# Designing an antibody Fv against a ThiS family protein

The target is a ThiS family protein from Euryarchaeota.

Target sequence: MIKVVFLRDKKGVEVEAKNVSEVFSKLDILREQYVVIKKGRIICEDEPLSEEDTIELFTVASGG

Starting Fv, numbered sequentially along each chain: VH: QVQLQQSGAELMKPGASVKISCKSTGYTLTPIILEWIKQRPGHGLEWIGEIIPRFGDTNYNEKFKGKATFTADTSSNTAYMQLSSLTFEDSAVYYCARAELLEEGFMLLYWGQGTSVTVSS VL: DIVMTQSPSSLSASLGGRVTITCKASQDIRGYIGWYQHRPGKGPRLLIHYASRLQPGIPSRFSGGGSGRDYSFNISNLEPEDIATYYCLQVEGPYTFGGGTKLEIK

Here is the predicted structure of the unmutated complex.
């Protein structure tokens, strides 16, 4: 399971996914609405994910 | 091990402003959500608000909008809270705390030692 | 805001005894509650998260439970080091604390 943290909402969910793109499709959320962070680094949607990885999603503000 | 070190006690006059610092040390690489809490004698603990230092994103308890302002310097791992237009009701111990995701909820896992602010004329 | 009503506000108990502290939420918080120990001169320490899950390194004589709006926290086999003020914190919505329980041991 991948831990997905929504930073502004202070909510977390777990999802079975092999990469970032799969996280977005499984959660039915739009990639362009978030900056994706893993271990302090911004990562792209094809980044592979390992079991028990945590990613943080920061909502892109208008004009942001 | 994450540790939070806060700045020292402040004695202030009404109407002034004060800035409290909270320095984070540790080896975790996850982004930090820092919370600020007020402990006024006889009133327990009260959440002031939070900052996400990497982005400068803030969220304030409605009761403290206009009173508290959060900033952060990620290069020094230090967050700040400024309290403006101080009154006697601002006399309290102020804590910074780090929120950590535990079982889908963000608990305040690591706390600073507290900073005492005393407002007197 | 979710109001947390913590009871009692203070209590006194004997060494080796057992105490129970309760928090009632103004709405369902789905177990998103933590229990904190606050000793004088230090920052609070998280003892229990998600209503009943003991933090690493915390003795098993501390326990918690409940669901919905009604939550409890227990200390058994009281020791002198347990002299502190205890708080619940709900994390379902914007953080709110219970009013605190000051524990004294006689």
């Amino acid at each position: 399971m991948i831990k997905v943290v929504f930073l502004r909402d202070k909510k977390g969910v777990e999802v079975e996914a092999k990469n970032v793109s799969e996280v977005f499709s499984k959660l039915d959320i739009l990639r362009e609405q978030y900056v994706v962070i893993k271990k302090g680094r911004i990562i792209c949607e094809d980044e592979p994910l390992s079991e028990e990885d945590t990613i943080e999603l920061f909502t892109v503000a208008s004009g942001g | 091990q994450v540790q939070l070190q806060q700045s020292g006690a402040e004695l202030m006059k009404p109407g002034a402003s004060v800035k409290i610092s909270c320095k984070s040390t540790g080896y975790t690489l996850t982004p930090i959500i820092l919370e600020w809490i007020k402990q006024r004698p006889g009133h327990g603990l009260e959440w002031i608000g939070e900052i996400i230092p990497r982005f400068g994103d803030t969220n304030y308890n409605e009761k403290f909008k206009g009173k508290a302002t959060f900033t952060a310097d990620t290069s020094s791992n230090t967050a700040y809270m400024q309290l403006s237009s101080l009154t006697f009701e601002d006399s309290a111990v102020y804590y910074c705390a780090r929120a950590e995701l535990l079982e889908e909820g963000f608990m305040l896992l690591y706390w600073g030692q507290g900073t005492s602010v005393t407002v007197s004329s | 805001d979710i109001v947390m009503t913590q009871s009692p506000s203070s209590l006194s108990a004997s060494l080796g005894g057992r105490v129970t502290i309760t928090c009632k939420a103004s709405q369902d918080i789905r177990g998103y509650i933590g229990w904190y120990q606050h000793r004088p001169g230090k920052g609070p320490r998280l003892l229990i998260h998600y209503a009943s899950r003991l933090q690493p390194g915390i003795p098993s004589r501390f326990s918690g439970g409940g669901s919905g709006r009604d939550y409890s926290f227990n200390i058994s086999n009281l020791e002198p080091e347990d002299i502190a003020t205890y708080y619940c914190l709900q994390v379902e919505g914007p953080y709110t604390f219970g009013g605190g329980t000051k524990l004294e041991i006689k």

However plausible they seem, all structures and binding effects here are predictions, not measurements.

## Round 1: VL Arg30 to Gly

Q: What does VL Arg30 to Gly, in CDR-L1, do to the starting design?

A: It is predicted to be tolerated. Neither residue makes steady contact with the target, so the long, charged side chain appears dispensable. The starting design stays.

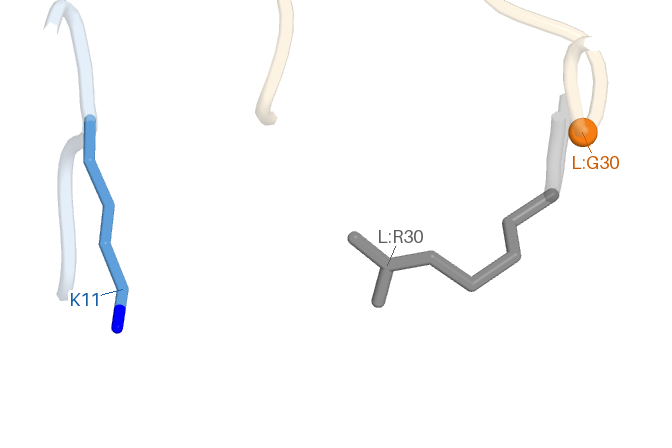
VL Arg30 to Gly, with the old side chain gray, the new residue orange and target Lys11 blue. Only one of the repeated predictions is pictured each time, with dashes for its possible hydrogen bonds; some don't hold up in repeat predictions, and the text doesn't count them.

## Round 2: VL Glu92 to Asn

Q: How does VL Glu92 to Asn, in CDR-L3, fare?

A: Computed binding is essentially unchanged. Glutamate has no lasting target contact to lose, and asparagine gains none. The substitution is not kept.

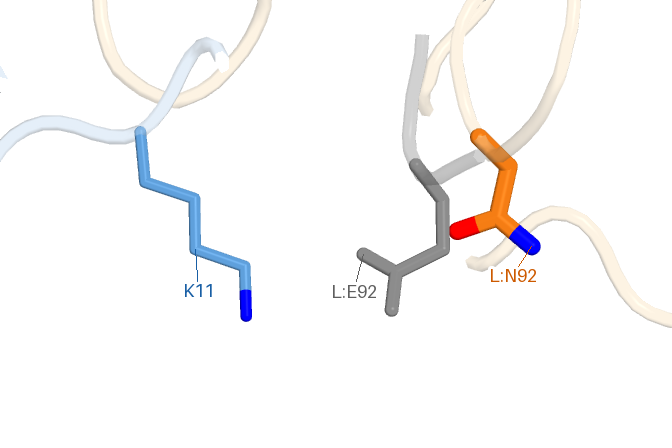
VL Glu92 to Asn, shown with target Lys11.

## Round 3: VH Glu50 to Gln

Q: What follows from VH Glu50 to Gln, in CDR-H2?

A: Predicted binding is weaker, and the substitution is rejected. Glu50 lies against target Lys10 and forms a salt bridge with it. Glutamine is similar in size but neutral, which suggests that the charge matters. The variant cannot be placed reliably on the target, so its contacts are unknown.

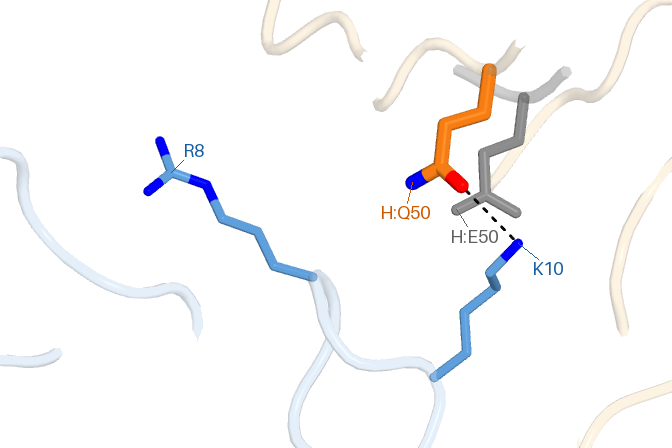
VH Glu50 to Gln, shown with target Arg8 and Lys10.

## Round 4: VH Leu29 to Ser

Q: What is the effect of VH Leu29 to Ser, in CDR-H1?

A: The modelled interaction holds about level. Leucine rests on Lys39 in a target loop, while the small, polar serine has no regular partner. VH Phe106 also loses touch with target Lys11. Neither contact seems essential, and the starting design remains the best design so far.

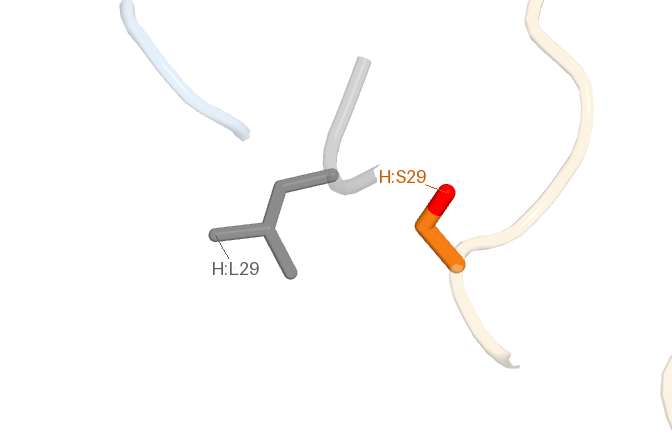
VH Leu29 to Ser, with the old binder laid onto the new pose and no target residue close enough to draw.

## Round 5: VH Ile52 to Arg and VH Asp57 to Gln

Q: How do VH Ile52 to Arg and VH Asp57 to Gln, both in CDR-H2, fare together?

A: They are predicted to be severely damaging and are discarded. Ile52 sits against target Leu7 and Phe58, while Asp57 touches target Phe58 and forms a salt bridge with target Arg8. The variant has no dependable pose. A positive charge on that hydrophobic patch, with a nearby acid removed, is a plausible cause, but the two effects cannot be separated.

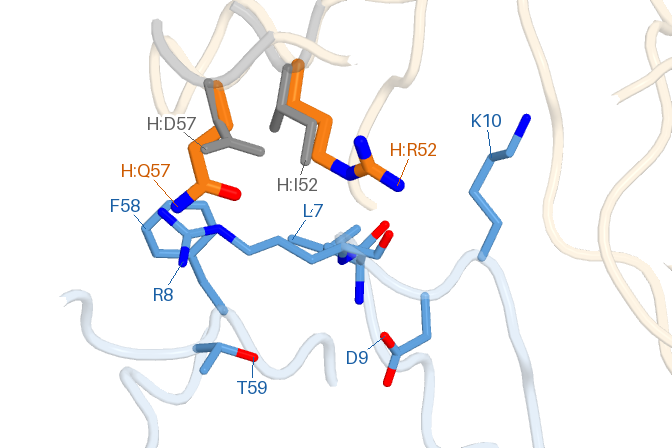
VH Ile52 to Arg and Asp57 to Gln, laid onto the earlier design's pose, with target residues including Leu7, Arg8 and Phe58.

## Round 6: VH Arg54 to Val and VH Asp57 to Ser

Q: What happens with VH Arg54 to Val and VH Asp57 to Ser, in CDR-H2?

A: Predicted binding hardly moves, and neither is kept. Valine loses the arginine's hydrogen bond to the backbone of target Gly40. Serine still touches target Phe58 but gives up target Arg8. VH Leu101 and Phe106 also lose target Gly12 and Lys11, respectively. Apparently the Arg8 salt bridge can be spared, at least in this combination.

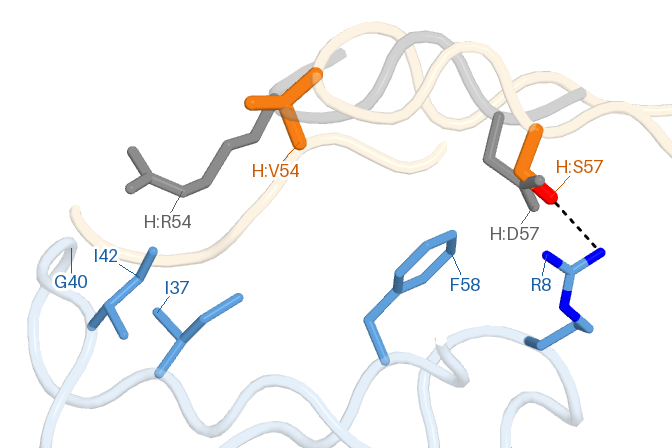
VH Arg54 to Val and Asp57 to Ser, with target residues including Arg8, Gly40 and Phe58.

## Round 7: VH Ile52 to Leu and VH Phe106 to Tyr

Q: What comes of VH Ile52 to Leu in CDR-H2 with VH Phe106 to Tyr in CDR-H3?

A: The pair is predicted to be tolerated but is not adopted. Leucine keeps target Phe58 and loses target Leu7. Tyrosine keeps target Val5 and Lys10, trades target Lys11 for Leu7, and hydrogen bonds to target Glu56. Elsewhere, VH Glu50 stops packing against target Lys10, and VH Leu101 leaves target Gly12. Gains and losses may cancel.

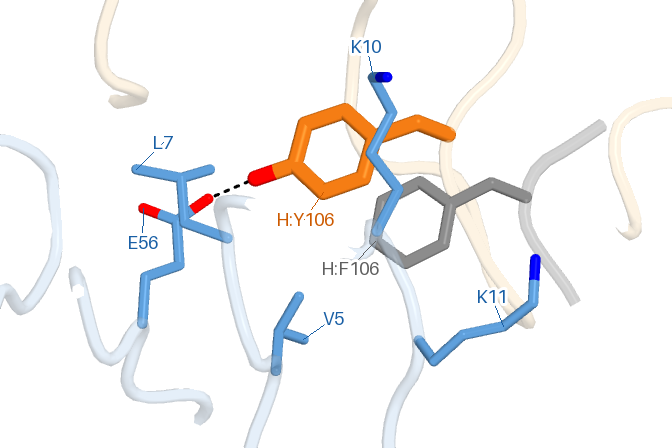
VH Phe106 to Tyr, with target Val5, Leu7, Lys10, Lys11 and Glu56.

## Round 8: VH Gly105 to Arg

Q: What does VH Gly105 to Arg, in CDR-H3, do?

A: It is predicted to boost binding, giving a new best design so far. Glycine has no steady contact, whereas arginine lies along target Lys11, which VH Phe106 now releases. VH Glu104 gains a backbone-to-backbone hydrogen bond with Gly12 in a target strand. The added packing and backbone pairing may outweigh the repulsion between the neighbouring positive charges.

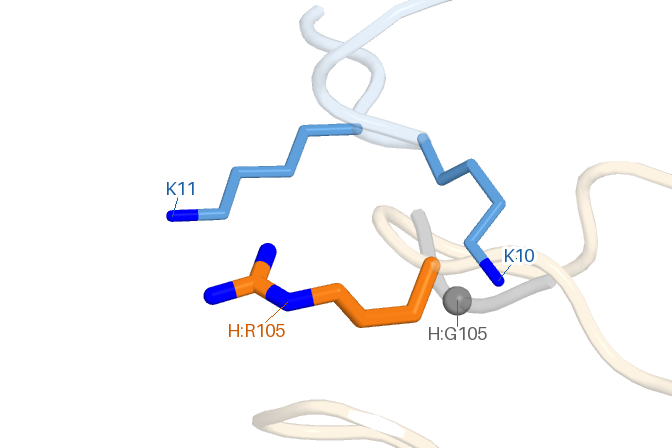
VH Gly105 to Arg, with target Lys10 and Lys11.

## Round 9: VH Leu29 to Ile

Q: With VH Arg105 in place, how does VH Leu29 to Ile fare?

A: Computed binding stays about the same. Leucine now only grazes target Glu56, and its branched isomer makes no steady contact, so little is at stake. Leucine stays.

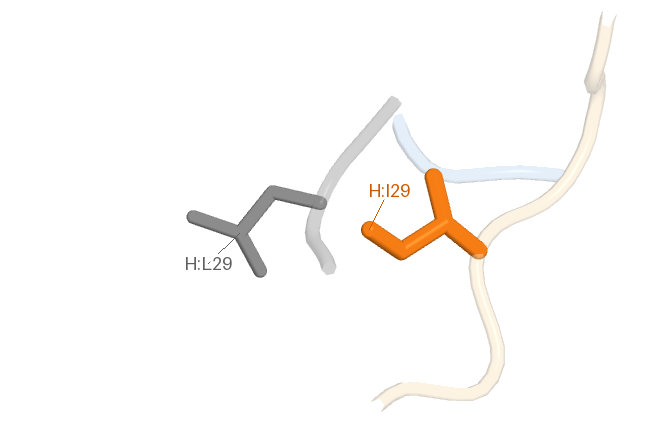
VH Leu29 to Ile, with the old binder laid onto the new pose and no target residue within drawing range.

## Round 10: VH Leu29 to Ala

Q: What about VH Leu29 to Ala?

A: This is predicted to be tolerated, and it is not kept. Alanine drops the faint contact with target Glu56. Together with serine and isoleucine, it suggests that this side chain contributes little.

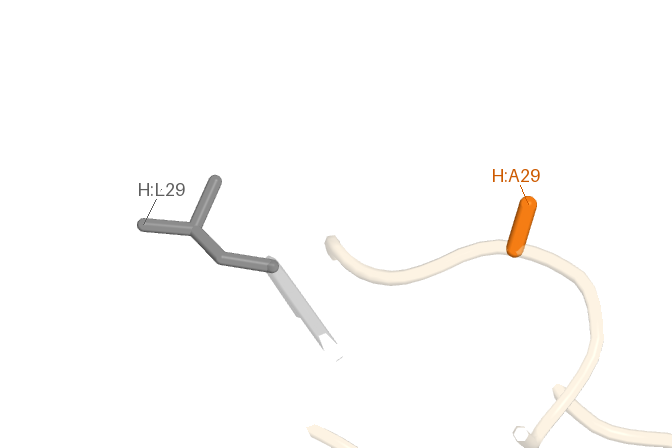
VH Leu29 to Ala, with the old binder laid onto the new pose and no target residue near enough to show.

## Round 11: VH Asp57 to Glu

Q: What results from VH Asp57 to Glu, in CDR-H2?

A: Computed binding goes down, so aspartate stays. Glutamate keeps the salt bridge with target Arg8 and the contact with target Phe58, but no longer packs against that arginine. VH Glu104 also loses packing on target Gly12. Since serine is tolerated in round 6, the extra length may be the problem, though the contacts do not settle it.

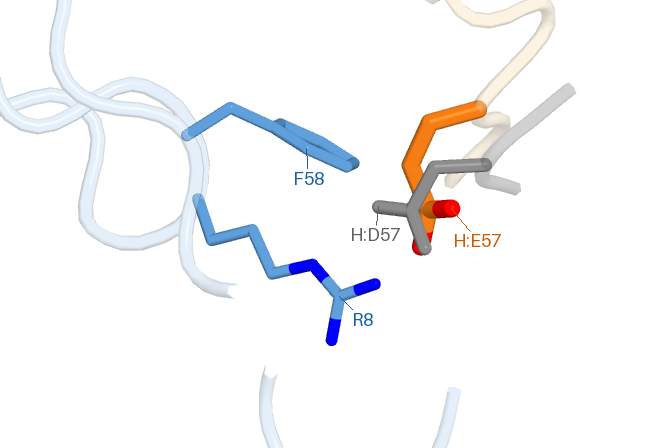
VH Asp57 to Glu, with target Arg8 and Phe58.

## Round 12: VH Phe55 to Arg

Q: How does VH Phe55 to Arg, in CDR-H2, affect the design?

A: It is predicted to diminish binding and is dropped. Phenylalanine covers target Ile37 and Phe58, while arginine holds only the latter. VH Arg54 swaps its hydrogen bond to target Gly40 for a salt bridge with target Glu56, and VH Ile32 reaches target Leu7, but VH Asp57 loses its salt bridge. A flexible, charged chain probably suits these hydrophobic strand residues less than a ring does.

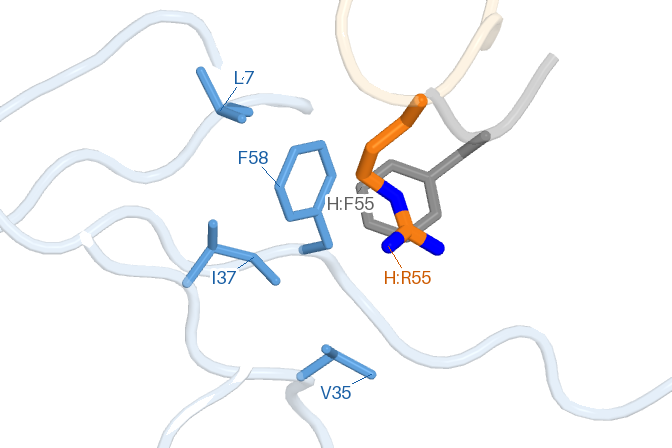
VH Phe55 to Arg, with target Leu7, Val35, Ile37 and Phe58.

## Round 13: VH Met107 to Glu

Q: What is the outcome of VH Met107 to Glu, in CDR-H3?

A: Predicted binding is stronger, and this becomes the best design so far. Neither residue steadily touches the target, so contacts do not explain the gain. An effect on loop shape or overall charge is possible.

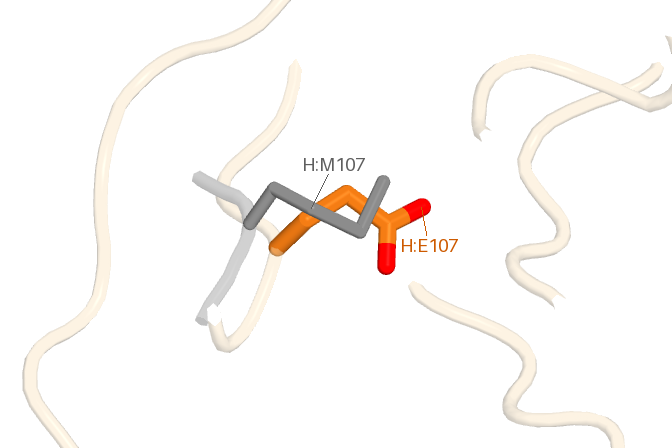
VH Met107 to Glu, with no target residue close enough to draw.

## Round 14: VH Ile52 to Tyr and VH Arg105 to Gln

Q: What do VH Ile52 to Tyr in CDR-H2 and VH Arg105 to Gln in CDR-H3 do together?

A: The modelled interaction gets weaker, and both are set aside. Tyrosine keeps target Leu7 and Phe58 and hydrogen bonds to the Leu7 backbone. Glutamine stays against target Lys11 without the like charge, and VL Glu92 gains a backbone hydrogen bond to that lysine. However, VH Glu50 loses packing on target Lys10, and VH Leu101 on target Lys3 and Gly12. These losses may outweigh the new bonds, but neither substitution can be singled out.

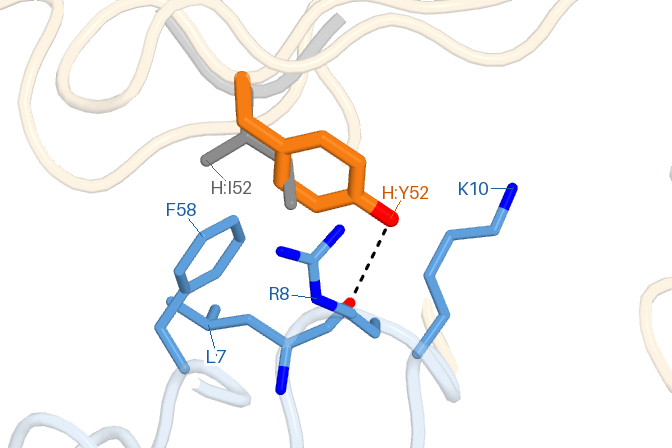
VH Ile52 to Tyr, with target Leu7, Arg8, Lys10 and Phe58.

## Round 15: VH Phe55 to Trp and VH Arg105 to Tyr

Q: What follows from VH Phe55 to Trp in CDR-H2 with VH Arg105 to Tyr in CDR-H3?

A: Computed binding goes down sharply, and the pair is rejected. Phe55 by now spans target Val35, Ile37 and Phe58, and the bulkier tryptophan misses Val35. Tyrosine still rests on target Lys11, while VH Leu101 loses target Lys3. Either ring may fit poorly, though these modest changes do not fully explain so large a drop.

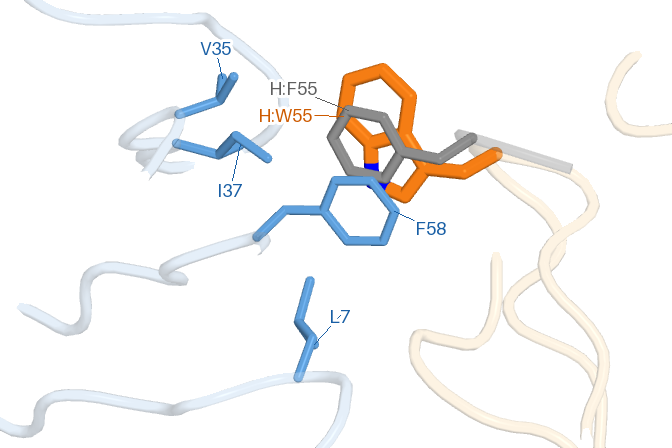
VH Phe55 to Trp, with target Leu7, Val35, Ile37 and Phe58.

## Round 16: VH Arg54 to Met and VH Glu104 to Tyr

Q: How do VH Arg54 to Met in CDR-H2 and VH Glu104 to Tyr in CDR-H3 fare?

A: Predicted binding is much stronger, and both are kept. Methionine gives up the hydrogen bond to target Gly40 and only brushes target Ile37, Gly40 and Ile42. Tyrosine preserves the backbone pairing with target Gly12, extends the packing to target Val13 and Glu14, and hydrogen bonds to Glu14. VH Pro31 gains target Ile37, while VH Leu101 loses target Gly12. Broader coverage of the strand could explain the gain, but neither substitution is tested alone.

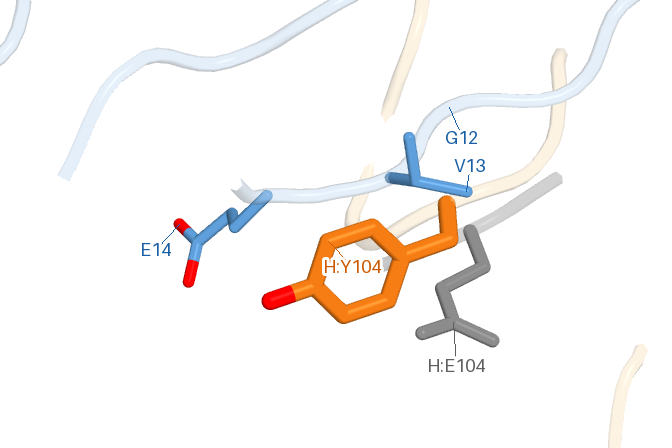
VH Glu104 to Tyr, with target Gly12, Val13 and Glu14.

## The final design

The best design overall carries VH Arg54 to Met, Glu104 to Tyr, Gly105 to Arg and Met107 to Glu. Its interface is confidently modelled, and its predicted binding is much stronger than the starting design's.

Final Fv: VH: QVQLQQSGAELMKPGASVKISCKSTGYTLTPIILEWIKQRPGHGLEWIGEIIPMFGDTNYNEKFKGKATFTADTSSNTAYMQLSSLTFEDSAVYYCARAELLEYRFELLYWGQGTSVTVSS VL: DIVMTQSPSSLSASLGGRVTITCKASQDIRGYIGWYQHRPGKGPRLLIHYASRLQPGIPSRFSGGGSGRDYSFNISNLEPEDIATYYCLQVEGPYTFGGGTKLEIK

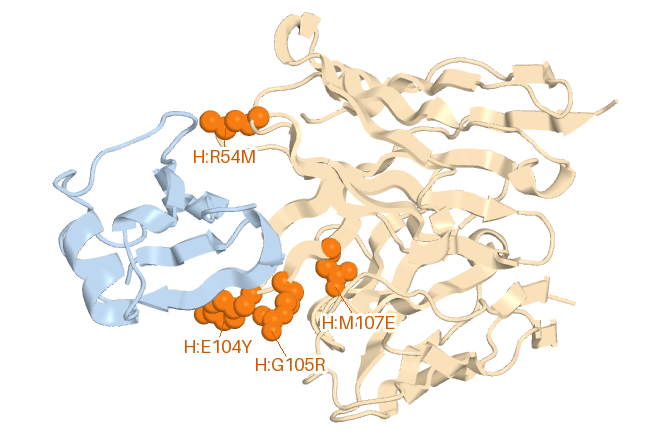
The final complex, with the target pale blue, the binder pale orange and side chains that differ from the start as orange spheres.

## What this target wants from a binder

The predictions favor acids at VH 35 and 50 to pair with target Lys10, which VH Ile33, VH Phe106 and VL Tyr95 also surround. For the hydrophobic surface of target Leu7, Val35, Ile37 and Phe58, they favor an aliphatic residue at VH 52 and phenylalanine at VH 55. A short side chain suits VH 57, where aspartate pairs with target Arg8.

Along the target strand from Lys11 to Glu14, they favor backbone pairing, with arginine at VH 105 and tyrosine at VH 104, the latter tested only alongside VH Met54. Glutamate is preferred to methionine at VH 107 for unclear reasons. VH 29, VL 30 and VL 92 accept the substitutions tried.

The predictions argue against neutralizing VH Glu50, lengthening VH Asp57 or putting arginine at VH 55. Arginine or tyrosine at VH 52, tryptophan at VH 55 and replacements for VH Arg105 also deserve caution, though each is seen only in a pair.